The target is an integrase DNA-binding domain-containing protein from Pseudomonadota, and the sequence used may represent just one domain.

Target sequence: MLTDTAVRNAKPKDKPYKIADSGGLYLLVKSAGKYWRMDYRYADKRKTLAIGVYPTVTLTAARKKRDEARELLTKEVDPALAKAVNKQVKKHANENTFQAIALE

Starting binder: SREELERRMRAFADDIAEDMRELKAKSGGGPYDPAEIANLLDEIDQYFEAIGGDDPESQRKKREIILAVRRFAAQ

Predicted structure:
């Protein structure tokens, strides 16, 4: 399992690399930053959820988001698709409020 | 600094481009899973929020990366 110190001290290497926590959660360390992702299976396919970006999303927050995603999986809901739907609904509501701008 | 912000944005664009190449290789060139495209778009939003690129030039770069992902998804 990861610690806050390990996450903070992880540094980029010549190639991207992963540092595992648990429950499919890992920190992906790339040149541009450190990304929280979760590997999971859905409908017999291996999939990846983008959880957030360190340090805005902390280790504790990433674990909470992982647990929320795992709960959706117990209900046979794809957490990546659920996130996409919620984002589209929020975007649509904003467009209705400000009258849709044809360019965006 | 402005120079560091621009370096990070270029590095991030490169990371996204590599992610798209990996997705293409994995899927055999499309059609792409909407959930995988949503992951890319969400990560773009989260990254630019994290680096504080609220200025117009940074937002233009963000939109360019988003457009590249949308063009990729339409293939």
């Amino acid at each position: 399992m990861l610690t806050d110190t390990a996450v903070r001290n992880a540094k980029p290497k010549d190639k991207p690399y992963k540092i595992a926590d648990s429950g499919g959660l890992y920190l992906l360390v790339k040149s541009a930053g450190k990304y929280w992702r979760m590997d999971y299976r859905y409908a017999d396919k291996r999939k990846t959820l983008a959880i957030g970006v360190y340090p805005t999303v902390t280790l504790t927050a990433a674990r909470k988001k992982r647990d929320e995603a795992r709960e959706l999986l117990t209900k046979e809901v794809d957490p990546a698709l659920a996130k996409a739907v919620n984002k589209q609904v929020k975007k649509h509501a904003n467009e209705n409020t400000f009258q849709a701008i044809a360019l965006e | 600094s402005r120079e560091e912000l621009e370096r990070r944005m270029r590095a991030f664009a490169d990371d996204i481009a590599e992610d798209m190449r990996e997705l293409k290789a994995k899927s055999g060139g499309g059609p792409y899973d909407p959930a995988e495209i949503a992951n890319l778009l969400d990560e773009i939003d989260q990254y630019f929020e994290a680096i504080g690129g609220d200025d117009p030039e940074s937002q233009r770069k963000k939109r360019e990366i988003i457009l590249a992902v949308r063009r990729f998804a339409a293939q």

The site spans strands bearing Lys30, Tyr35, Arg37 and Arg46 to Ala50, the region around Ala32 and Val53, and a helix bearing Lys83, Ala84 and Lys87. The binder, a 75-residue helical miniprotein, meets it mainly with its first two helices. All structures and binding outcomes here are computed predictions, not measurements. Each mutant is compared with the template, the best design up to that point.

## Mutant 1

A35G, A38L and N39S alter the binder's second helix. Ala35 rests against target Ala80 and Ala38 against target Ala84, while Asn39 hydrogen-bonds to the target backbone at Thr48 and Ala50.

The mutant ranks higher and becomes the template. Gly35 only grazes the target, Leu38 lies against Ala84, and Ser39 keeps the bond to Ala50. Leucine may cover the nonpolar Ala84 more fully, though its contribution is not isolated.

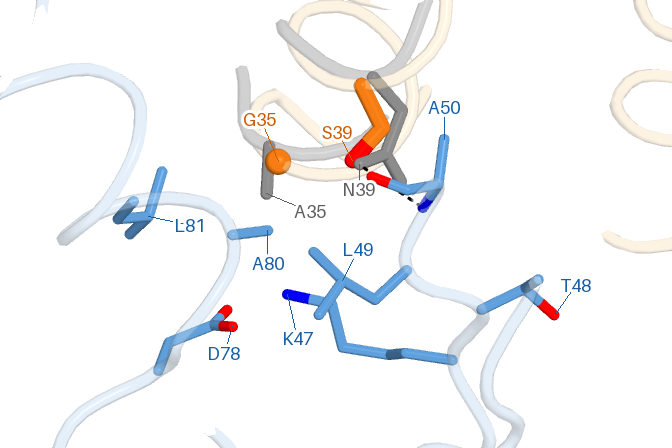
N39S and A35G near target Thr48, Ala50 and Ala80, with old side chains gray, new ones orange and target residues blue. In every panel, a dashed line is a polar contact in that particular model; the description keeps to bonds found in a majority of the models.

## Mutant 2

E18K, D19Q and D33E replace acidic binder residues. Glu18 forms a salt bridge with target Lys30, Asp19 with Lys30 and Arg37, and Asp33, in a loop, with Lys47.

The calculation strongly disfavors this combination and finds no reliable binding arrangement. Removing negative charge and adding a lysine opposite Lys30 probably hurts, and the longer Glu33 may also fit poorly.

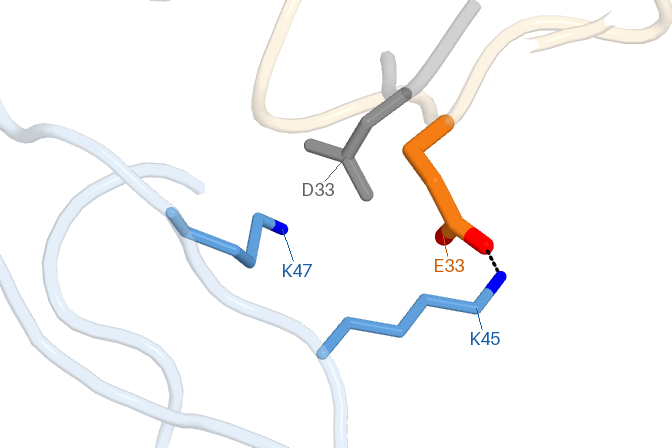
D33E beside target Lys45 and Lys47.

## Mutant 3

D14R and I16V change first-helix residues that make no lasting contact with the target.

This pair comes out ahead in the prediction and is carried forward. Neither new side chain engages the target, although binder Tyr47 now reaches target Val53. The contacts offer no clear explanation.

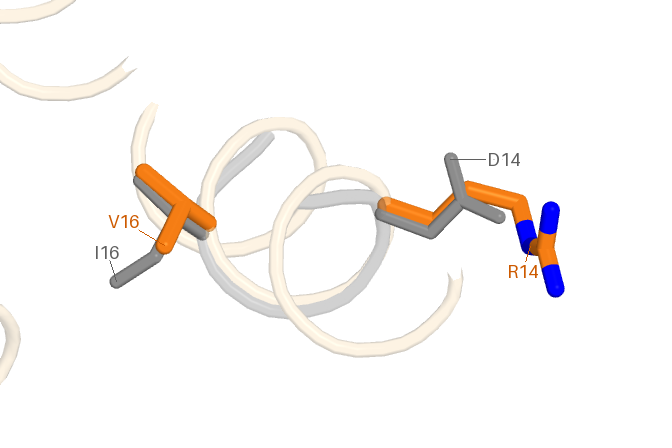
D14R and I16V, with no target residue close enough to draw.

## Mutant 4

F12H, Y32P, Q46A and E49P come next. Binder Phe12 lies against target Ala32 and Tyr35, and Gln46 hydrogen-bonds to the backbone of target Ile51. Tyr32 and Glu49 have no regular partners.

Scoring above the template, the mutant replaces it. His12 and Ala46 touch the target only lightly, and the prolines make no steady contact. Elsewhere in the binder, Asp15 loses hydrogen bonds, Arg8 gains one to the backbone of target Ala32, and Ala50 meets target Val53. A small reseating of the helices may be responsible.

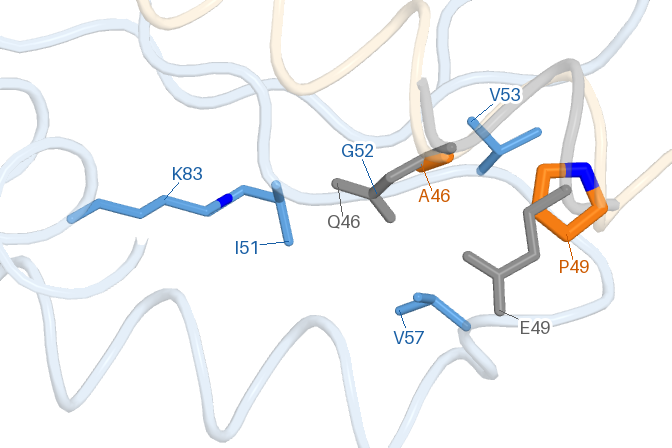
Q46A and E49P near target Ile51, Gly52 and Val53.

## Mutant 5

D15G, L41M and D45N affect binder Asp15, which leans on target Lys30, Leu41, which brushes target Leu103, and Asp45, which pairs with target Lys87.

The result ranks far lower. The binder shifts, Gly15 bonds to Lys30 through its backbone, and Met41 and Asn45 are disengaged. Likely costs are the lost attraction to Lys87 and a helix loosened by glycine.

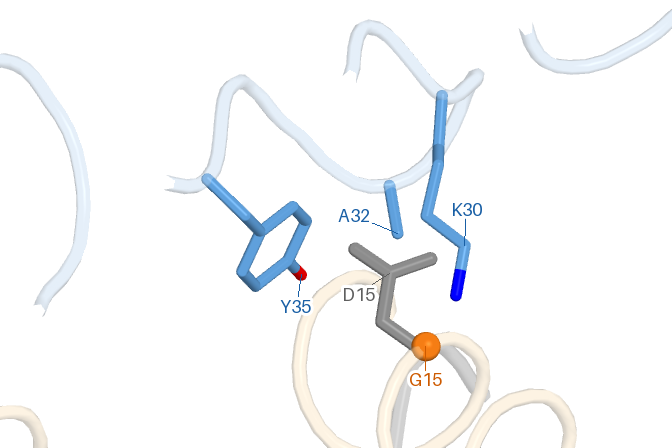
D15G near target Lys30, Ala32 and Tyr35, with the template laid onto the mutant's pose.

## Mutant 6

L38W, E43W and R70F introduce aromatic rings. Binder Leu38 covers target Ala84, and Arg70 skims target Glu104. Glu43 sits against target Tyr35 and Ala50 and forms a salt bridge with Arg37.

These mutations are predicted to be very damaging, leaving the binder's placement uncertain. Tryptophan cannot supply the charge that complements Arg37, and its bulk may crowd either position.

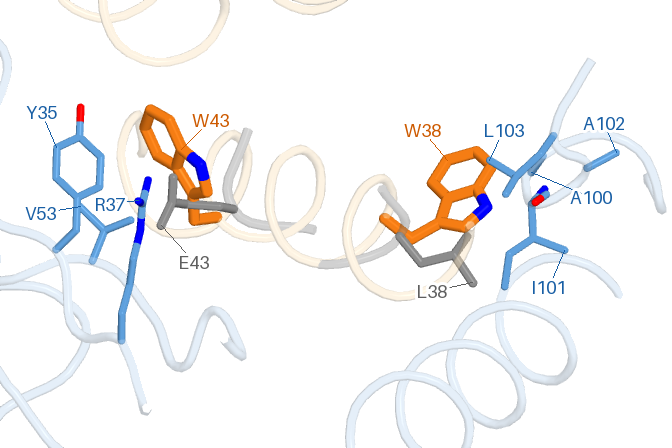
E43W and L38W laid onto the template's pose, with target Tyr35, Arg37, Val53 and Ala100 to Leu103.

## Mutant 7

A11P, I37N, E43A and R71Y are combined. Binder Ala11 touches target Ala32 and Glu43 pairs with target Arg37, whereas Ile37 and Arg71 have no steady target contacts.

The mutant scores far below the template, and no dependable complex emerges. A small residue at 43 also forfeits the salt bridge, suggesting that charge matters here, although Pro11 could separately disrupt the first helix.

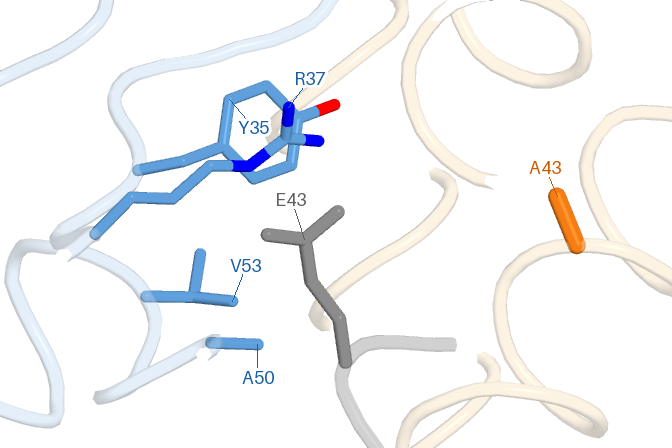
E43A laid onto the template's pose, near target Tyr35, Arg37, Ala50 and Val53.

## Mutant 8

S39K, D42E and E43H run along the second helix. Binder Ser39 bonds to the backbone of target Ala50, Asp42 pairs with target Lys83 and Lys87, and Glu43 with Arg37.

In the prediction this design falls far behind, without a trustworthy pose. Glu42 retains its charge, but histidine removes the acid facing Arg37, and lysine is probably too long and too positive for the position Ser39 occupies.

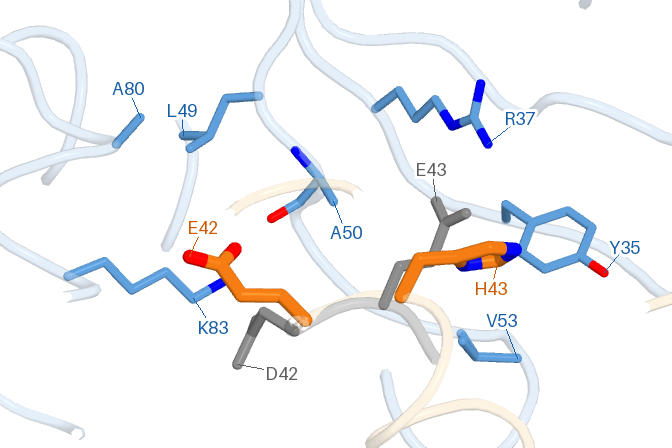
E43H and D42E laid onto the template's pose, near target Tyr35, Arg37 and Lys83.

## Mutant 9

A25E, I44V and Y47F include one interface residue. Binder Tyr47 contacts target Ala32, Tyr35 and Val53 and hydrogen-bonds to the Ala32 backbone, while Ala25 and Ile44 lack steady contacts.

The calculation favors the mutant, which becomes the template. Phe47 stays against Ala32 and Tyr35, and Glu25 and Val44 remain unengaged. Binder His12 now hydrogen-bonds to Tyr35 and rests against it, and Ala46 settles against Val53. The hydroxyl at 47 seems dispensable, and the gain may reflect closer packing nearby.

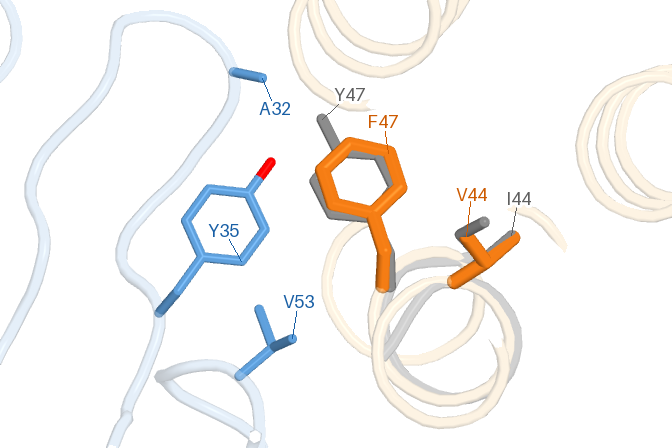
Y47F and I44V with target Ala32, Tyr35 and Val53.

## Mutant 10

K26D, D33Y and A50N alter binder Lys26, which bonds to the backbone of target Arg46, Asp33, the partner of target Lys47, and Ala50, which touches target Val53.

The combination is heavily disfavored, and its docking is unresolved. Aspartate cannot donate lysine's hydrogen bond, tyrosine lacks the charge to pair with Lys47, and asparagine puts a polar group against valine. Any of these could contribute.

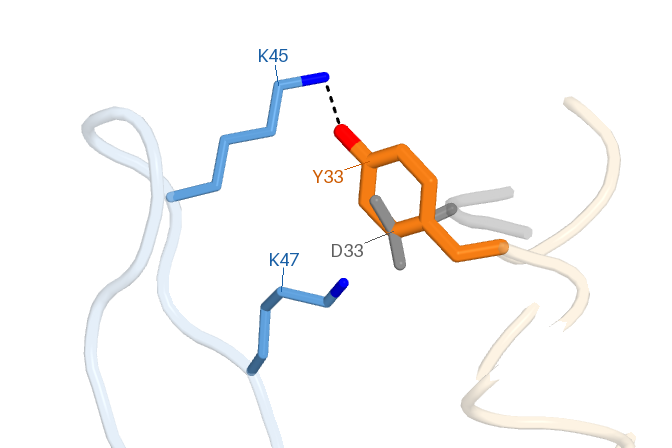
D33Y beside target Lys45 and Lys47.

## Mutant 11

R7A, E36D and F47P follow. Binder Arg7 grazes target Ser31, Glu36 lies along target Lys47 and bonds to the Thr48 backbone, and Phe47 covers target Ala32 and Tyr35.

This mutant ranks well below the template. Asp36 keeps the backbone bond, but Ala7 and Pro47 make no lasting contact, and binder Arg8 and His12 lose their hydrogen bonds. Exchanging the ring for a helix-distorting proline plausibly unsettles the whole patch around Tyr35.

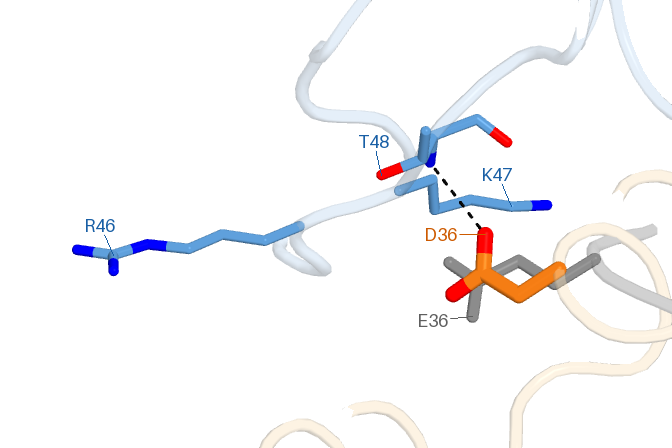
E36D alongside target Arg46, Lys47 and Thr48.

## Mutant 12

A46M, F47I and A50W remodel the end of the second helix, where the binder's alanines meet target Val53 and Phe47 meets Ala32 and Tyr35.

The mutant comes out far behind in the prediction. The binder moves: Met46 reaches target Gly52, Thr56 and Val57, Trp50 bonds to Thr56, and Ile47 contacts Val53 instead of Ala32 and Tyr35. The larger side chains may displace the helix, and their new contacts apparently do not compensate for the missing ring.

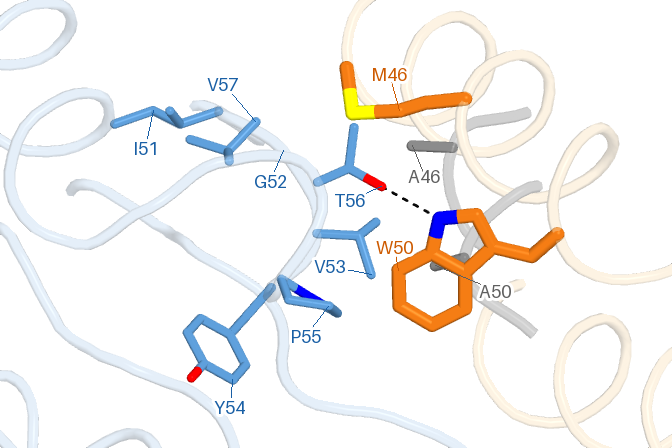
A46M and A50W against target Ile51 to Val57.

## Mutant 13

R14P and L38A change binder Arg14, which has no regular target partner, and Leu38, which rests on target Ala84.

The pair ranks lower. Ala38 hardly reaches Ala84, and although Pro14 does not engage the target, binder Arg8 and His12 lose their hydrogen bonds. This fits a preference for leucine at 38, but proline distorting the first helix could equally explain it.

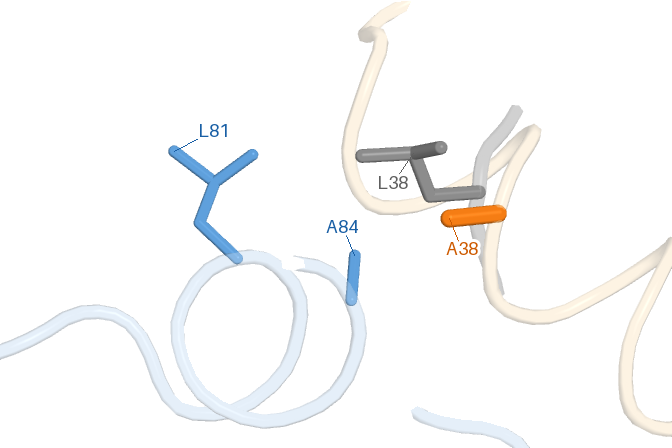
L38A opposite target Leu81 and Ala84.

## Mutant 14

A11L, K26R and A50G affect binder Ala11, against target Ala32, Lys26, bonded to the backbone of target Arg46, and Ala50, against target Val53.

The mutant scores much below the template. Leu11 extends to target Ser31, Arg26 loses the backbone bond, and Gly50 leaves Val53. Binder Ser39 and Asp45 also lose their polar links to target Ala50 and Lys87. These positions appear sensitive to shape, even when charge is preserved.

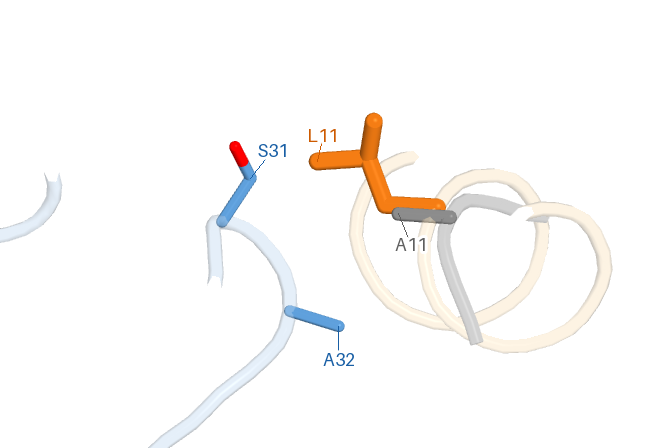
A11L beside target Ser31 and Ala32.

## Mutant 15

D33Q and S39I replace binder Asp33, paired with target Lys47, and Ser39, bonded to the backbone of target Ala50.

Together they are predicted to be severely damaging. Gln33 finds no partner, and Ile39 contacts Thr48 without a hydrogen bond. Binder Asp19 also parts from Arg37, and Lys26 loses its bond to Arg46. Isoleucine, bulky and unable to hydrogen-bond through its side chain, may push the binder off the strand, compounding the lost salt bridge.

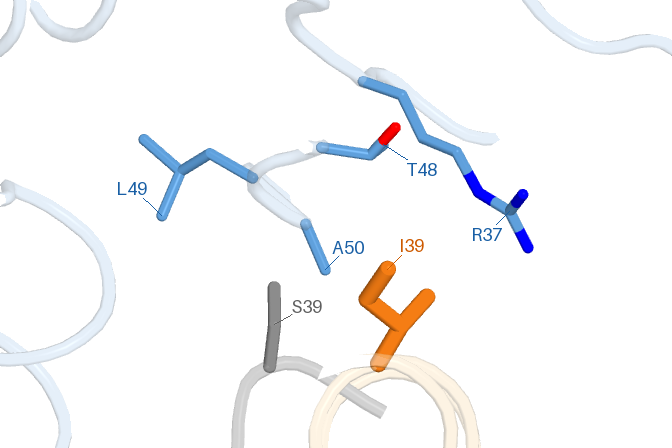
S39I near target Arg37, Thr48, Leu49 and Ala50.

## Mutant 16

R7S, D42K and E43L remove charged binder residues. Arg7 lightly touches target Ser31, Asp42 pairs with target Lys83 and Lys87, and Glu43 with Arg37.

The design ranks far lower and cannot be placed with confidence. Lys42 would be expected to repel the target's lysines, and leucine offers Arg37 no countercharge.

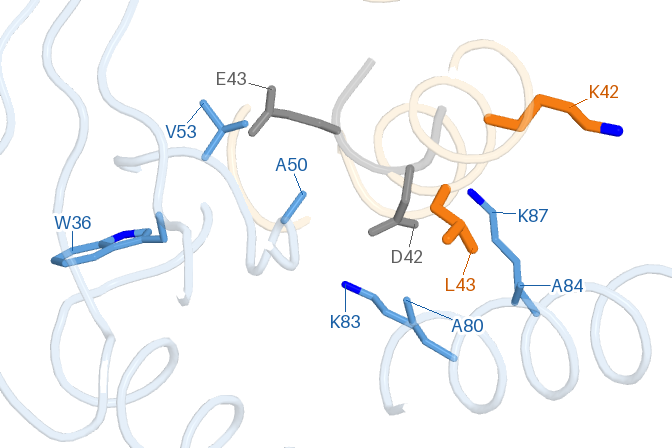
E43L and D42K laid onto the template's pose, near target Ala50, Val53, Lys83 and Lys87.

## Mutant 17

D33W and D45I substitute hydrophobic residues for the binder aspartates that pair with target Lys47 and Lys87, respectively.

The calculation disfavors this by a wide margin and yields no convincing pose. Neither replacement can form a salt bridge, which probably matters on such a basic surface.

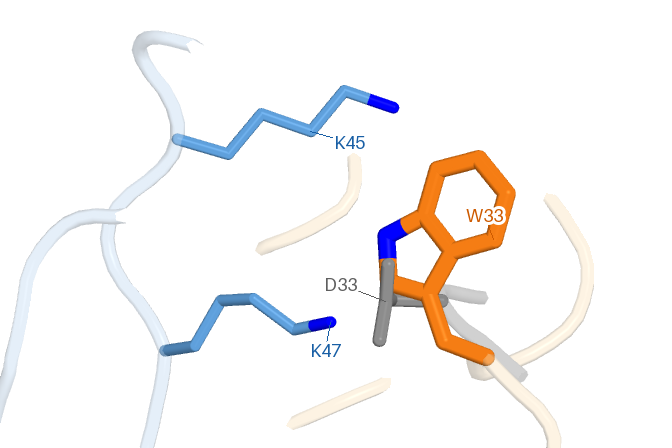
D33W beside target Lys45 and Lys47.

## The best design

Mutant 9, which also carries the mutations of mutants 1, 3 and 4, is the best overall. It ranks far higher than the starting binder, and its interface is predicted with confidence.

Final sequence: SREELERRMRAHARDVAEDMRELKEKSGGGPPDPGEILSLLDEVDAFFPAIGGDDPESQRKKREIILAVRRFAAQ

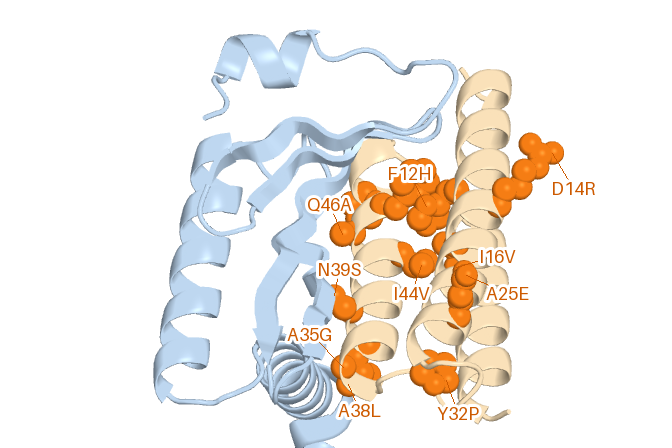
The final complex, with the target pale blue, the binder pale orange and side chains that differ from the start as orange spheres.

## What the predictions favor

Because mutations always came in groups, preferences at single positions are inferences. Chiefly, the predictions favor binder acids opposite the target's basic residues: Asp19 for Lys30 and Arg37, Glu43 for Arg37, Asp33 for Lys47, Asp42 for Lys83 and Lys87, and Asp45 for Lys87. Every mutant altering one of these ranks far lower. That includes those with glutamate at 33 or 42, so length may matter alongside charge.

Hydrogen bonds to the target backbone come from binder Arg8, Lys26, Glu36 and Ser39, with position 39 apparently needing a small polar side chain. Packing is best served by an aromatic ring at 47 beside His12, against target Ala32 and Tyr35, and by leucine at 38 against target Ala84. Alanine suits binder position 11, facing target Ala32, and positions 46 and 50, facing target Val53.

The changes to avoid are neutralizing or reversing the interface acids, adding bulk at the close-fitting positions, and placing proline at 11, 14 or 47 or glycine at 15 or 50, although the best design accommodates proline at 32 and 49 and glycine at 35.